Fitting a nanobody to an acidic helix on a mycobacterial thioesterase

Aspartates and greasy side chains ask for different things from a binding partner. A carboxylate gives up its water reluctantly and needs a charge or hydrogen bond in return, while a hydrocarbon surface is best covered closely. This site on a thioesterase from Mycobacterium ahvazicum has both, with an aspartate-rich helix lying beside largely hydrophobic strands. All structures and effects described here came from a structure prediction model, and real binding may differ.

The target sequence: MNVVHYLDFGSDAADALVRRIGVDETYRAKRRLGLFTAEHHLRYYSELIKDDTVDVYARVLQRSAKVVHLMSFTVDRHRQRLSGTLEIVLVHVDLVRRRPEAIPADIAAGLDEHIGSSSRLGWVAPICGAMGVRP

The starting nanobody: QVKLEESGGGLVQAGGSLRLSCAASGRTFKFSFLGWFRQTPGKERELVAAIIESLGMIHYADSVKGRFTISRDNAKSTVYLQMNSLKPEDTAVYYCAARRRGKRDLYWGPGTQVTVSS

This is the structural model for those sequences.
């Protein structure tokens, strides 16, 4: 597994998360708003074996009026071990004016609800405890 | 089947610029990944720059940030690499690569030589 897969899988998981919150094709088409990657940072901790199956999770870490901070986690399914992370900063943009625009209240509420969760599907169940554990 | 073909390589003096092009042909132009790798003799290919379709993400290797710019012309099915402030260390064979959404394997071009003289 090479860096392309970490970037691709991590970004796809983040995209799936923001789509579940409501930033999808309809949002872009009807409201003419969207999310763009402003920064990303990839880290990987171990090589993935070529035939290994991975699980990829995404979390909203925080947000501001115009910015969403996400992290995707790539986990070796067999060993239940974190193999890489992709940290993503997204800017909310008006697609017509092509400039940053405040996140609408409905999307902001969905992001905030997701930030308040201490667990994502399957992540807290591993004994790691470092990510998503919190107060 | 997808075919990728690079062009724009050549000899340039340090501090100069080159623009590489990668033309894609075939049945599909819906890629999740489009990018440039480079390879020097005796070393493995390294990722230089990539466009990842999701969330409009663009990635650069640390060694080229601020000097190289990747871009895409969807109408022409072409990916570009603008290489500025070239250094002798940038001398390599440059390969265009692409991956279809949902597939594991990369499609590769045959490569184009870039040589930066001091």
């Amino acid at each position: 597994m090479n860096v392309v897969h970490y970037l691709d899988f991590g970004s796809d998981a983040a995209d799936a998360l923001v789509r579940r919150i409501g930033v999808d094709e309809t949002y872009r088409a009807k409201r003419r708003l969207g999310l763009f990657t402003a920064e990303h940072h990839l880290r990987y901790y171990s090589e993935l074996i070529k035939d290994d199956t991975v699980d990829v999770y995404a979390r909203v870490l925080q947000r501001s009026a115009k910015v969403v901070h996400l992290m995707s986690f790539t986990v070796d399914r067999h060993r239940q071990r974190l193999s890489g992370t992709l940290e993503i900063v997204l800017v909310h943009v008006d697609l017509v004016r092509r400039r940053p625009e405040a996140i609408p209240a409905d999307i902001a509420a969905g992001l905030d609800e997701h930030i308040g969760s201490s667990s994502r599907l399957g992540w807290v169940a591993p004994i790691c405890g470092a990510m998503g554990v919190r107060p | 089947q997808v075919k990728l073909e690079e062009s724009g390589g050549g000899l340039v003096q340090a501090g100069g610029s080159l623009r590489l092009s990668c033309a894609a042909s075939g049945r599909t132009f819906k890629f999740s990944f489009l990018g440039w790798f480079r390879q020097t003799p005796g070393k493995e290919r390294e990722l230089v720059a990539a466009i990842i379709e999701s969330l409009g993400m663009i990635h650069y290797a640390d060694s080229v940030k601020g000097r190289f710019t990747i871009s895409r012309d969807n109408a022409k099915s072409t990916v570009y690499l603008q290489m500025n402030s070239l250094k002798p260390e940038d001398t390599a064979v440059y390969y265009c690569a692409a991956r279809r959404r949902g597939k594991r394997d990369l499609y590769w071009g045959p490569g184009t030589q870039v040589t930066v003289s001091s």

Residues are numbered sequentially along each chain, without an antibody numbering scheme. At the start, the nanobody's CDR2 loop reached across the helix to the strands, while CDR3 arginines met the target's D8 and D12. A script chose the mutations, and each step was compared with the baseline, the best design up to that point.

The first step was R99N in CDR3, where the arginine lay against the target's D8 and formed a salt bridge with it. Predicted binding was much weaker, and the model could no longer place the nanobody reliably. Asparagine is short and neutral, so it probably could neither reach the aspartate nor offset its charge.

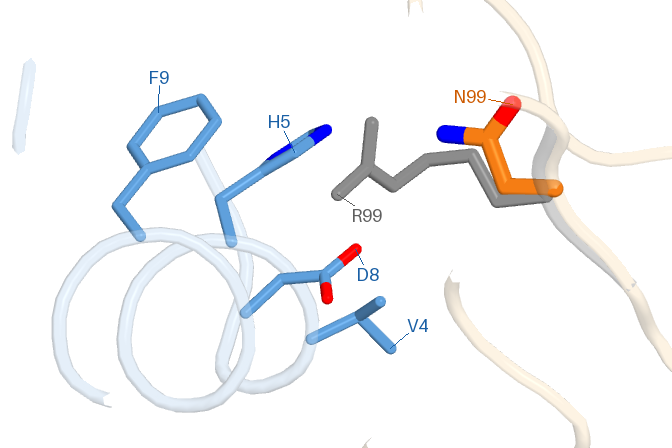
R99N laid onto the earlier pose near target D8 and F9, with the old side chain gray, the new one orange and target residues blue. These views use one predicted model apiece and draw its polar contacts as dashes; some don't hold up in repeat predictions, and the text doesn't count them.

Next came M57L in CDR2. The methionine touched the target's S11 on the helix and T37, H40, L86 and I88 on the strands. Predicted affinity hardly moved, and the baseline stayed. Leucine kept only T37 and H40, which suggests that a medium-sized hydrophobe could serve here without the full reach of methionine.

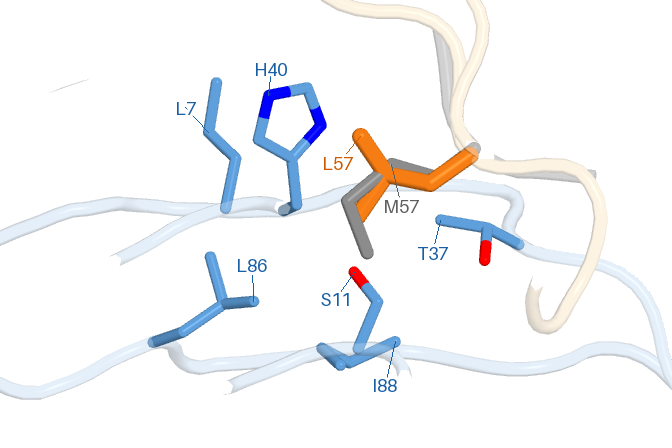
M57L among target S11, T37, H40, L86 and I88.

K103R changed a CDR3 lysine that had no lasting contact with the target. The predicted effect was neutral. Arginine found no partner either and kept the same charge, so there was little to gain or lose.

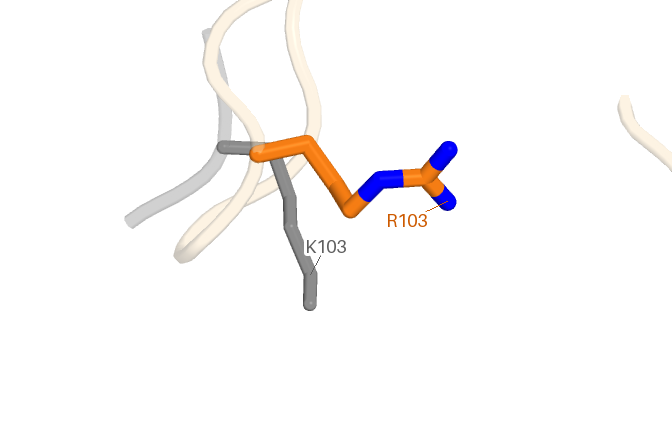
K103R, with no target residue near enough to draw.

The following step combined I52W/H59Q/R104E. In CDR2, I52 and H59 both rested on the target's L7, and H59 also touched and hydrogen-bonded to its H40. In CDR3, R104 bonded to the backbone of target K50. Predicted affinity fell sharply, leaving no dependable model of the complex. Tryptophan's bulk, the lost histidine ring or a new negative charge near an acidic target could each have been responsible.

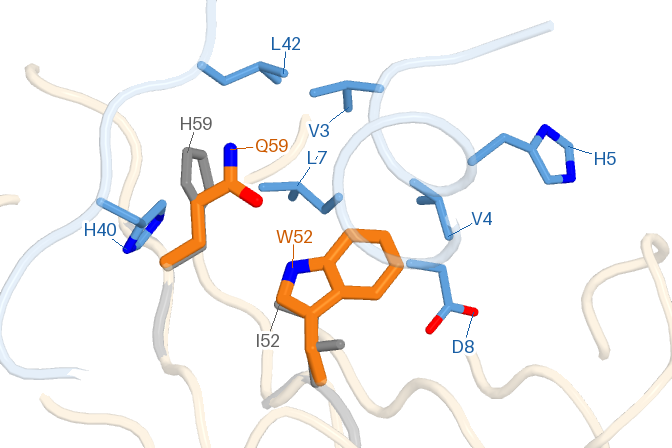
I52W and H59Q laid onto the earlier pose, near target L7, D8 and H40.

L55Y altered a CDR2 leucine that contacted the target's A14, D15 and L90 and used its backbone to hydrogen-bond with target T37. Predicted binding was weaker. Tyrosine kept the backbone bonds, hydrogen-bonded to D15 and reached the target's V18, L35 and F36, while the binder's F33 and R99 picked up target D8 and D12, respectively. However, binder I52 lost target L7, and binder S54 lost target S11 and D12. The larger ring may have shifted the loop, costing more than its new contacts were worth.

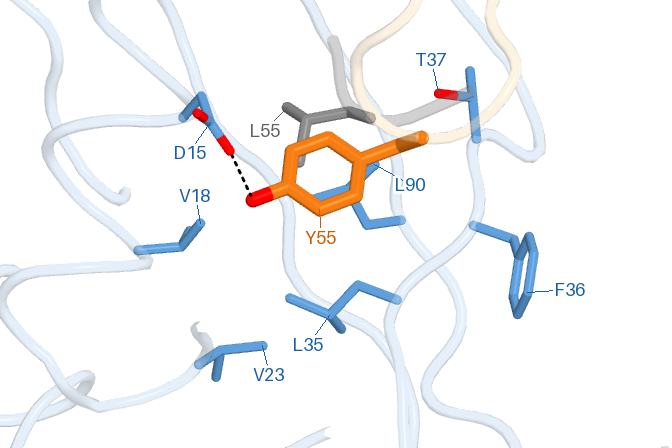
L55Y with target D15, V18, L35, F36, T37 and L90.

I58V shortened a CDR2 residue that only grazed the target's H40. Predicted affinity stayed about level. Valine brushed H40 just as lightly, so the missing methyl group probably had little role in the interface.

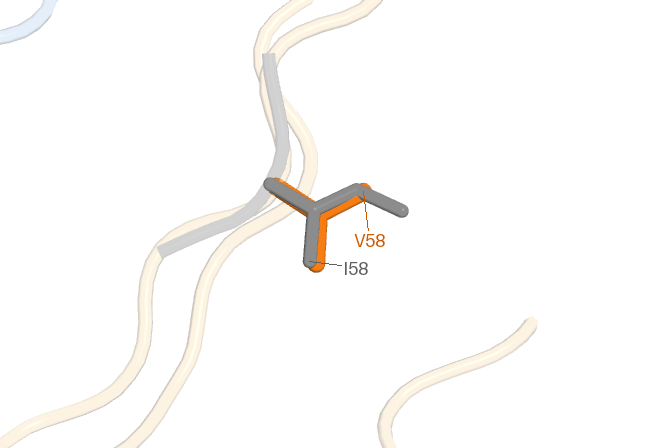
I58V, with no target residue within drawing range.

Then came L55S/H59Y/R99H, replacing the leucine by the target's A14 and L90, the histidine bonded to its H40 and the arginine paired with its D8. The predicted effect was strongly negative, and the binding orientation became uncertain. Losing the arginine may have been enough, given R99N, though the other mutations could have added to the damage.

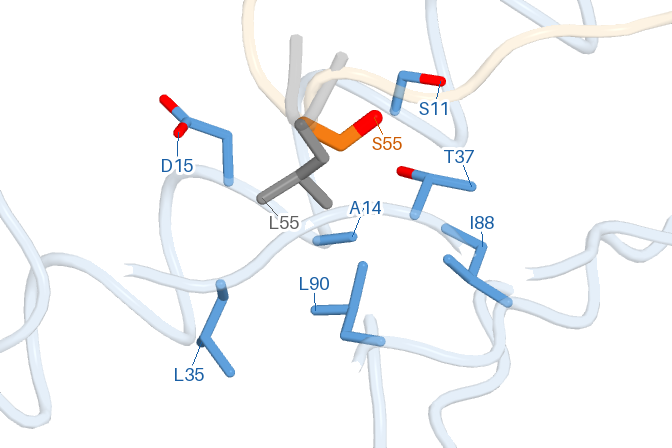
L55S near target A14, D15, T37 and L90.

I52L exchanged the CDR2 isoleucine on the target's L7 for its isomer. Predicted affinity rose, and this design became the baseline. Leucine touched the same L7, so the contacts alone did not explain the gain. Branching one carbon farther from the backbone may have let it sit more comfortably against the helix.

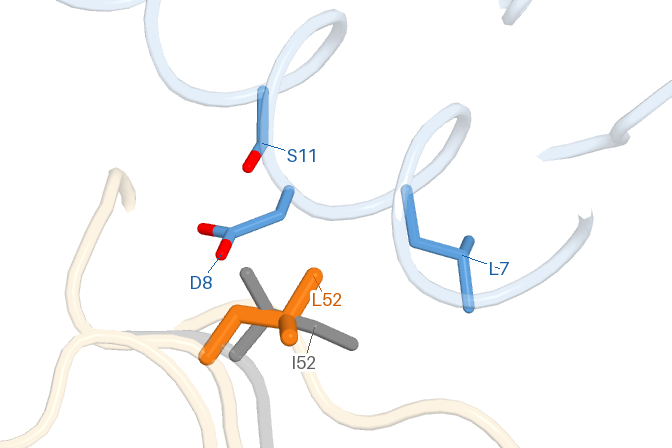
I52L beside target L7, D8 and S11.

On that background, L55R/H59S/R99Y changed the binder residues facing the target's L90, H40 and D8, respectively. Predicted binding was far weaker, with no trustworthy placement of the nanobody. The variant put a charge at a largely hydrophobic spot, shortened the partner of H40 and removed a salt bridge, and these possible costs could not be separated.

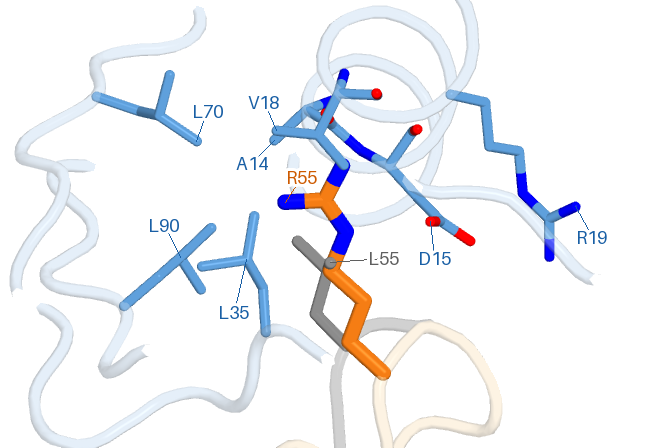
L55R laid onto the earlier pose, near target A14, D15, V18 and L90.

L55V/H59Q/R99V revisited the same positions, with their contacts to target A14 and L90, L7 and H40, and D8. Predicted affinity dropped steeply, and the model did not settle on a complex. Valine preserved the hydrophobic character of position 55 but offered no charge at 99. Since every variant lacking R99 had fared similarly, this said little about 55 or 59 individually.

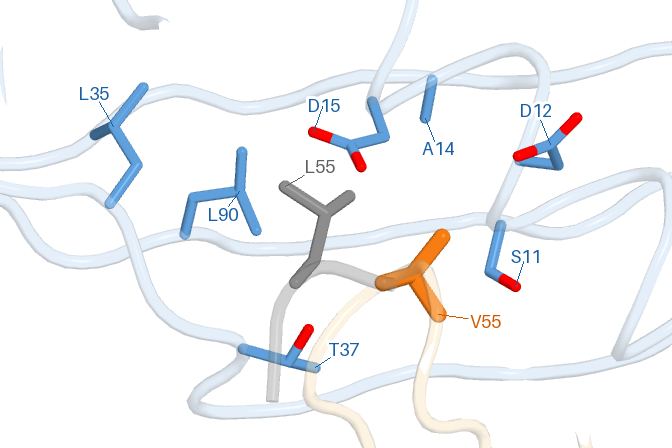
L55V laid onto the earlier pose, near target A14, D15, T37 and L90.

M57Y put an aromatic ring in place of the methionine nestled among the target's S11, T37, H40, L86 and I88. The predicted effect was large and negative, and the nanobody's position became unreliable. A space that accepted methionine or leucine was probably too tight for a broad, rigid tyrosine.

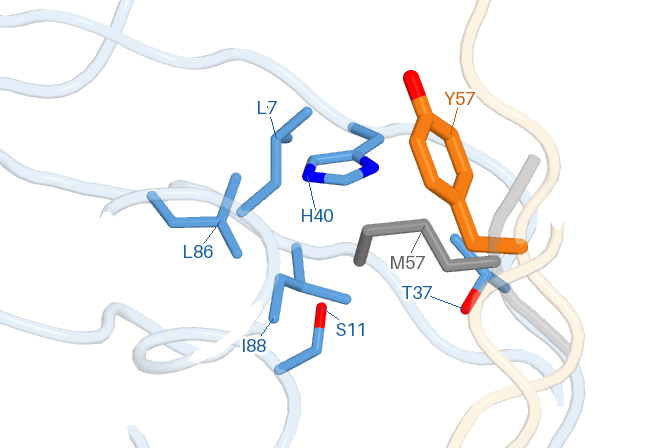
M57Y among target S11, T37, H40, L86 and I88.

L52A cut the leucine on the target's L7 down to a methyl group. This made predicted binding weaker. Alanine still touched L7, and the binder's M57 now reached it too, but the smaller side chain presumably covered less of the helix. The baseline kept leucine.

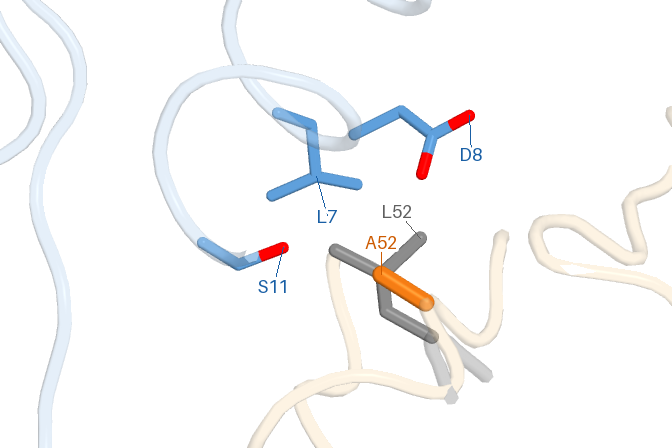
L52A beside target L7, D8 and S11.

L106R changed a CDR3 leucine that lay against the target's M1. Predicted binding was stronger, and the mutation was carried forward. Arginine rested on target V4 and formed a salt bridge with D8, plausibly suiting the spot because it offers both a hydrocarbon stem and a charged tip. The surroundings shifted too: binder F33, L47 and L52 gained target D8, V4 and S11, respectively, while binder S54 and M57 left S11 and S54 lost its bond to target D12.

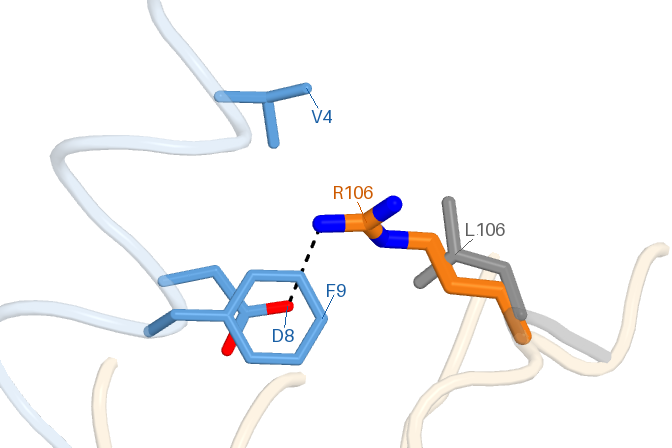
L106R near target V4, D8 and F9, with the old binder laid onto the new pose.

M57P replaced the methionine, which now touched the target's T37, H40 and I88. Predicted affinity fell a long way, and no convincing complex emerged. Proline has little reach, restricts the backbone and lacks an amide hydrogen, so it may have both vacated the hydrophobic patch and distorted CDR2.

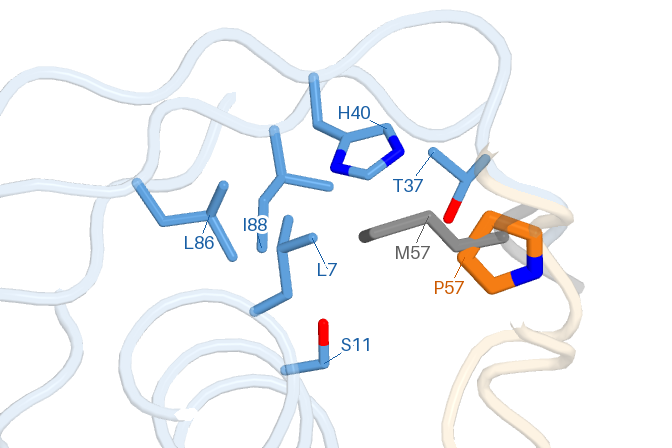
M57P near target T37, H40, L86 and I88.

The next step was F33M/L52Y/M57L. In CDR1, F33 touched the target's V4 and D8, while in CDR2, L52 touched its L7 and S11, and M57 its T37, H40 and I88. The predicted effect was positive, making this the new baseline. Y52 kept L7 and S11 and added contact and a hydrogen bond with D8. L57 held the methionine's partners and added L86, whereas M33 only skimmed D8. Binder L55 lost target D15, and binder R99 lost target F9. Tyrosine's ring and hydroxyl seemed well matched to a leucine next to an aspartate, but the gain could only be assigned to the mutations together.

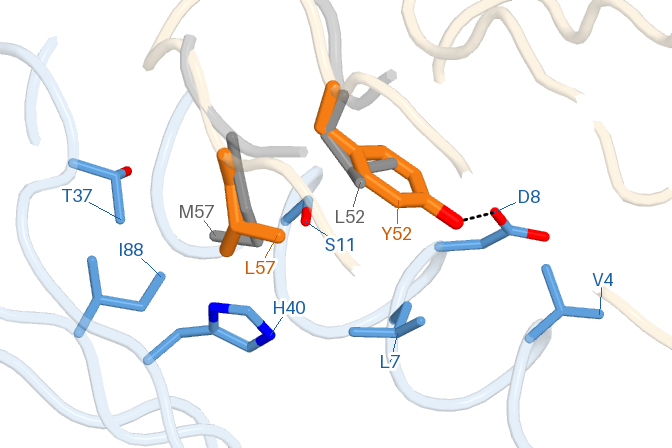
M57L and L52Y with target L7, D8, S11, T37, H40 and I88.

G102R added a side chain to a CDR3 glycine whose backbone hydrogen-bonded to the target's D12. Predicted binding was essentially unchanged, so glycine stayed. The backbone bond survived, but the arginine formed no salt bridge, suggesting that positive charge needed the right placement to help.

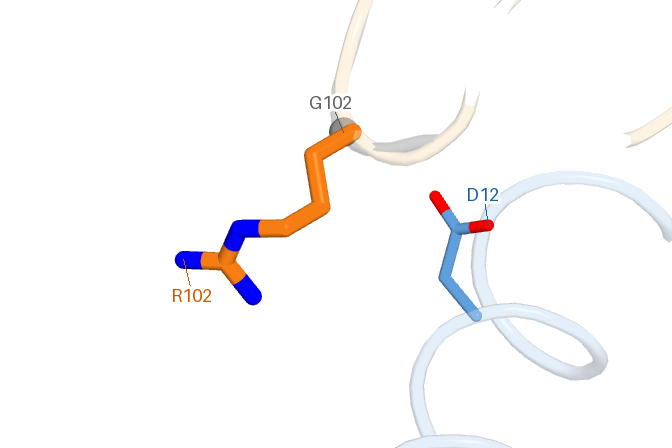
G102R beside target D12.

K30S replaced a CDR1 lysine that made a salt bridge with the target's E25. The predicted effect was negligible, and the baseline stood. Serine had no stable target contact, and binder L57 lost its touch on target L86. The bridge may have been worth little, as is common for ion pairs exposed to water.

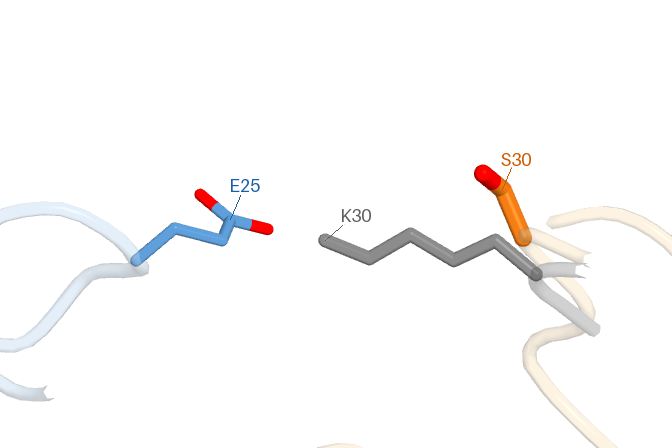
K30S with target E25.

K30Y put a ring in place of the same lysine paired with target E25. Predicted affinity was about the same. Tyrosine did not engage the target either, supporting the idea that this position contributed little.

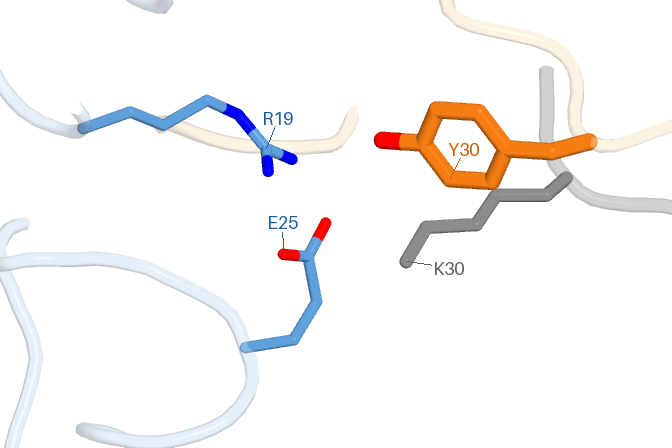
K30Y near target R19 and E25.

The best design overall was the one from the F33M/L52Y/M57L step, which differed from the start by F33M/I52Y/M57L/L106R. Its predicted binding was much stronger than the starting nanobody's, and the model was confident in its interface.

Its sequence: QVKLEESGGGLVQAGGSLRLSCAASGRTFKFSMLGWFRQTPGKERELVAAIYESLGLIHYADSVKGRFTISRDNAKSTVYLQMNSLKPEDTAVYYCAARRRGKRDRYWGPGTQVTVSS

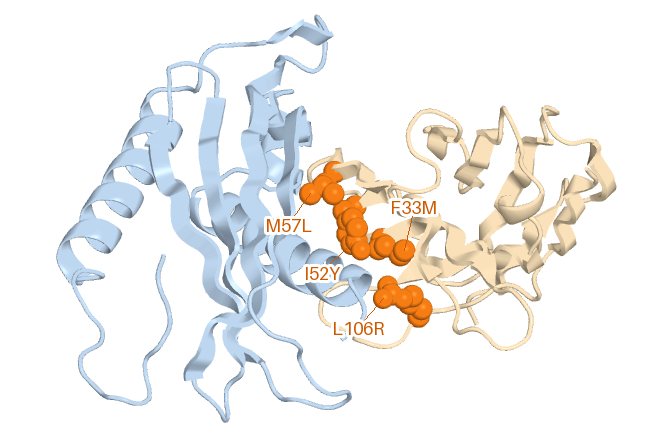
The final complex, with the target pale blue, the binder pale orange and side chains that differ from the start as orange spheres.

On the acidic helix, the predictions favored well-placed positive charge. The binder's R99 paired with target D8 and D12, and R106 paired with D8 while covering V4, which the framework's F37 and L47 also touched. Binder R101 and S54 met target D15, although R101 sat near the like charge of target R19 and neither position was tested. Position 52 favored enough side chain to cover target L7: leucine did better than isoleucine or alanine, and tyrosine, bonded to D8, was part of the best combination.

On the strands, the predictions favored moderate hydrophobes. That meant leucine or methionine at binder position 57, against target T37, H40 and I88, and leucine at 55, against target A14 and L90 with its backbone bonded to T37. The binder's H59 remained the partner of target L7 and H40, though it was never changed alone. The changes to avoid, by these predictions, were removing R99, putting tyrosine at 55 or 57, placing proline at 57 and shrinking 52 to alanine. The substitutions tried at 30, 58, 102 and 103 made little difference.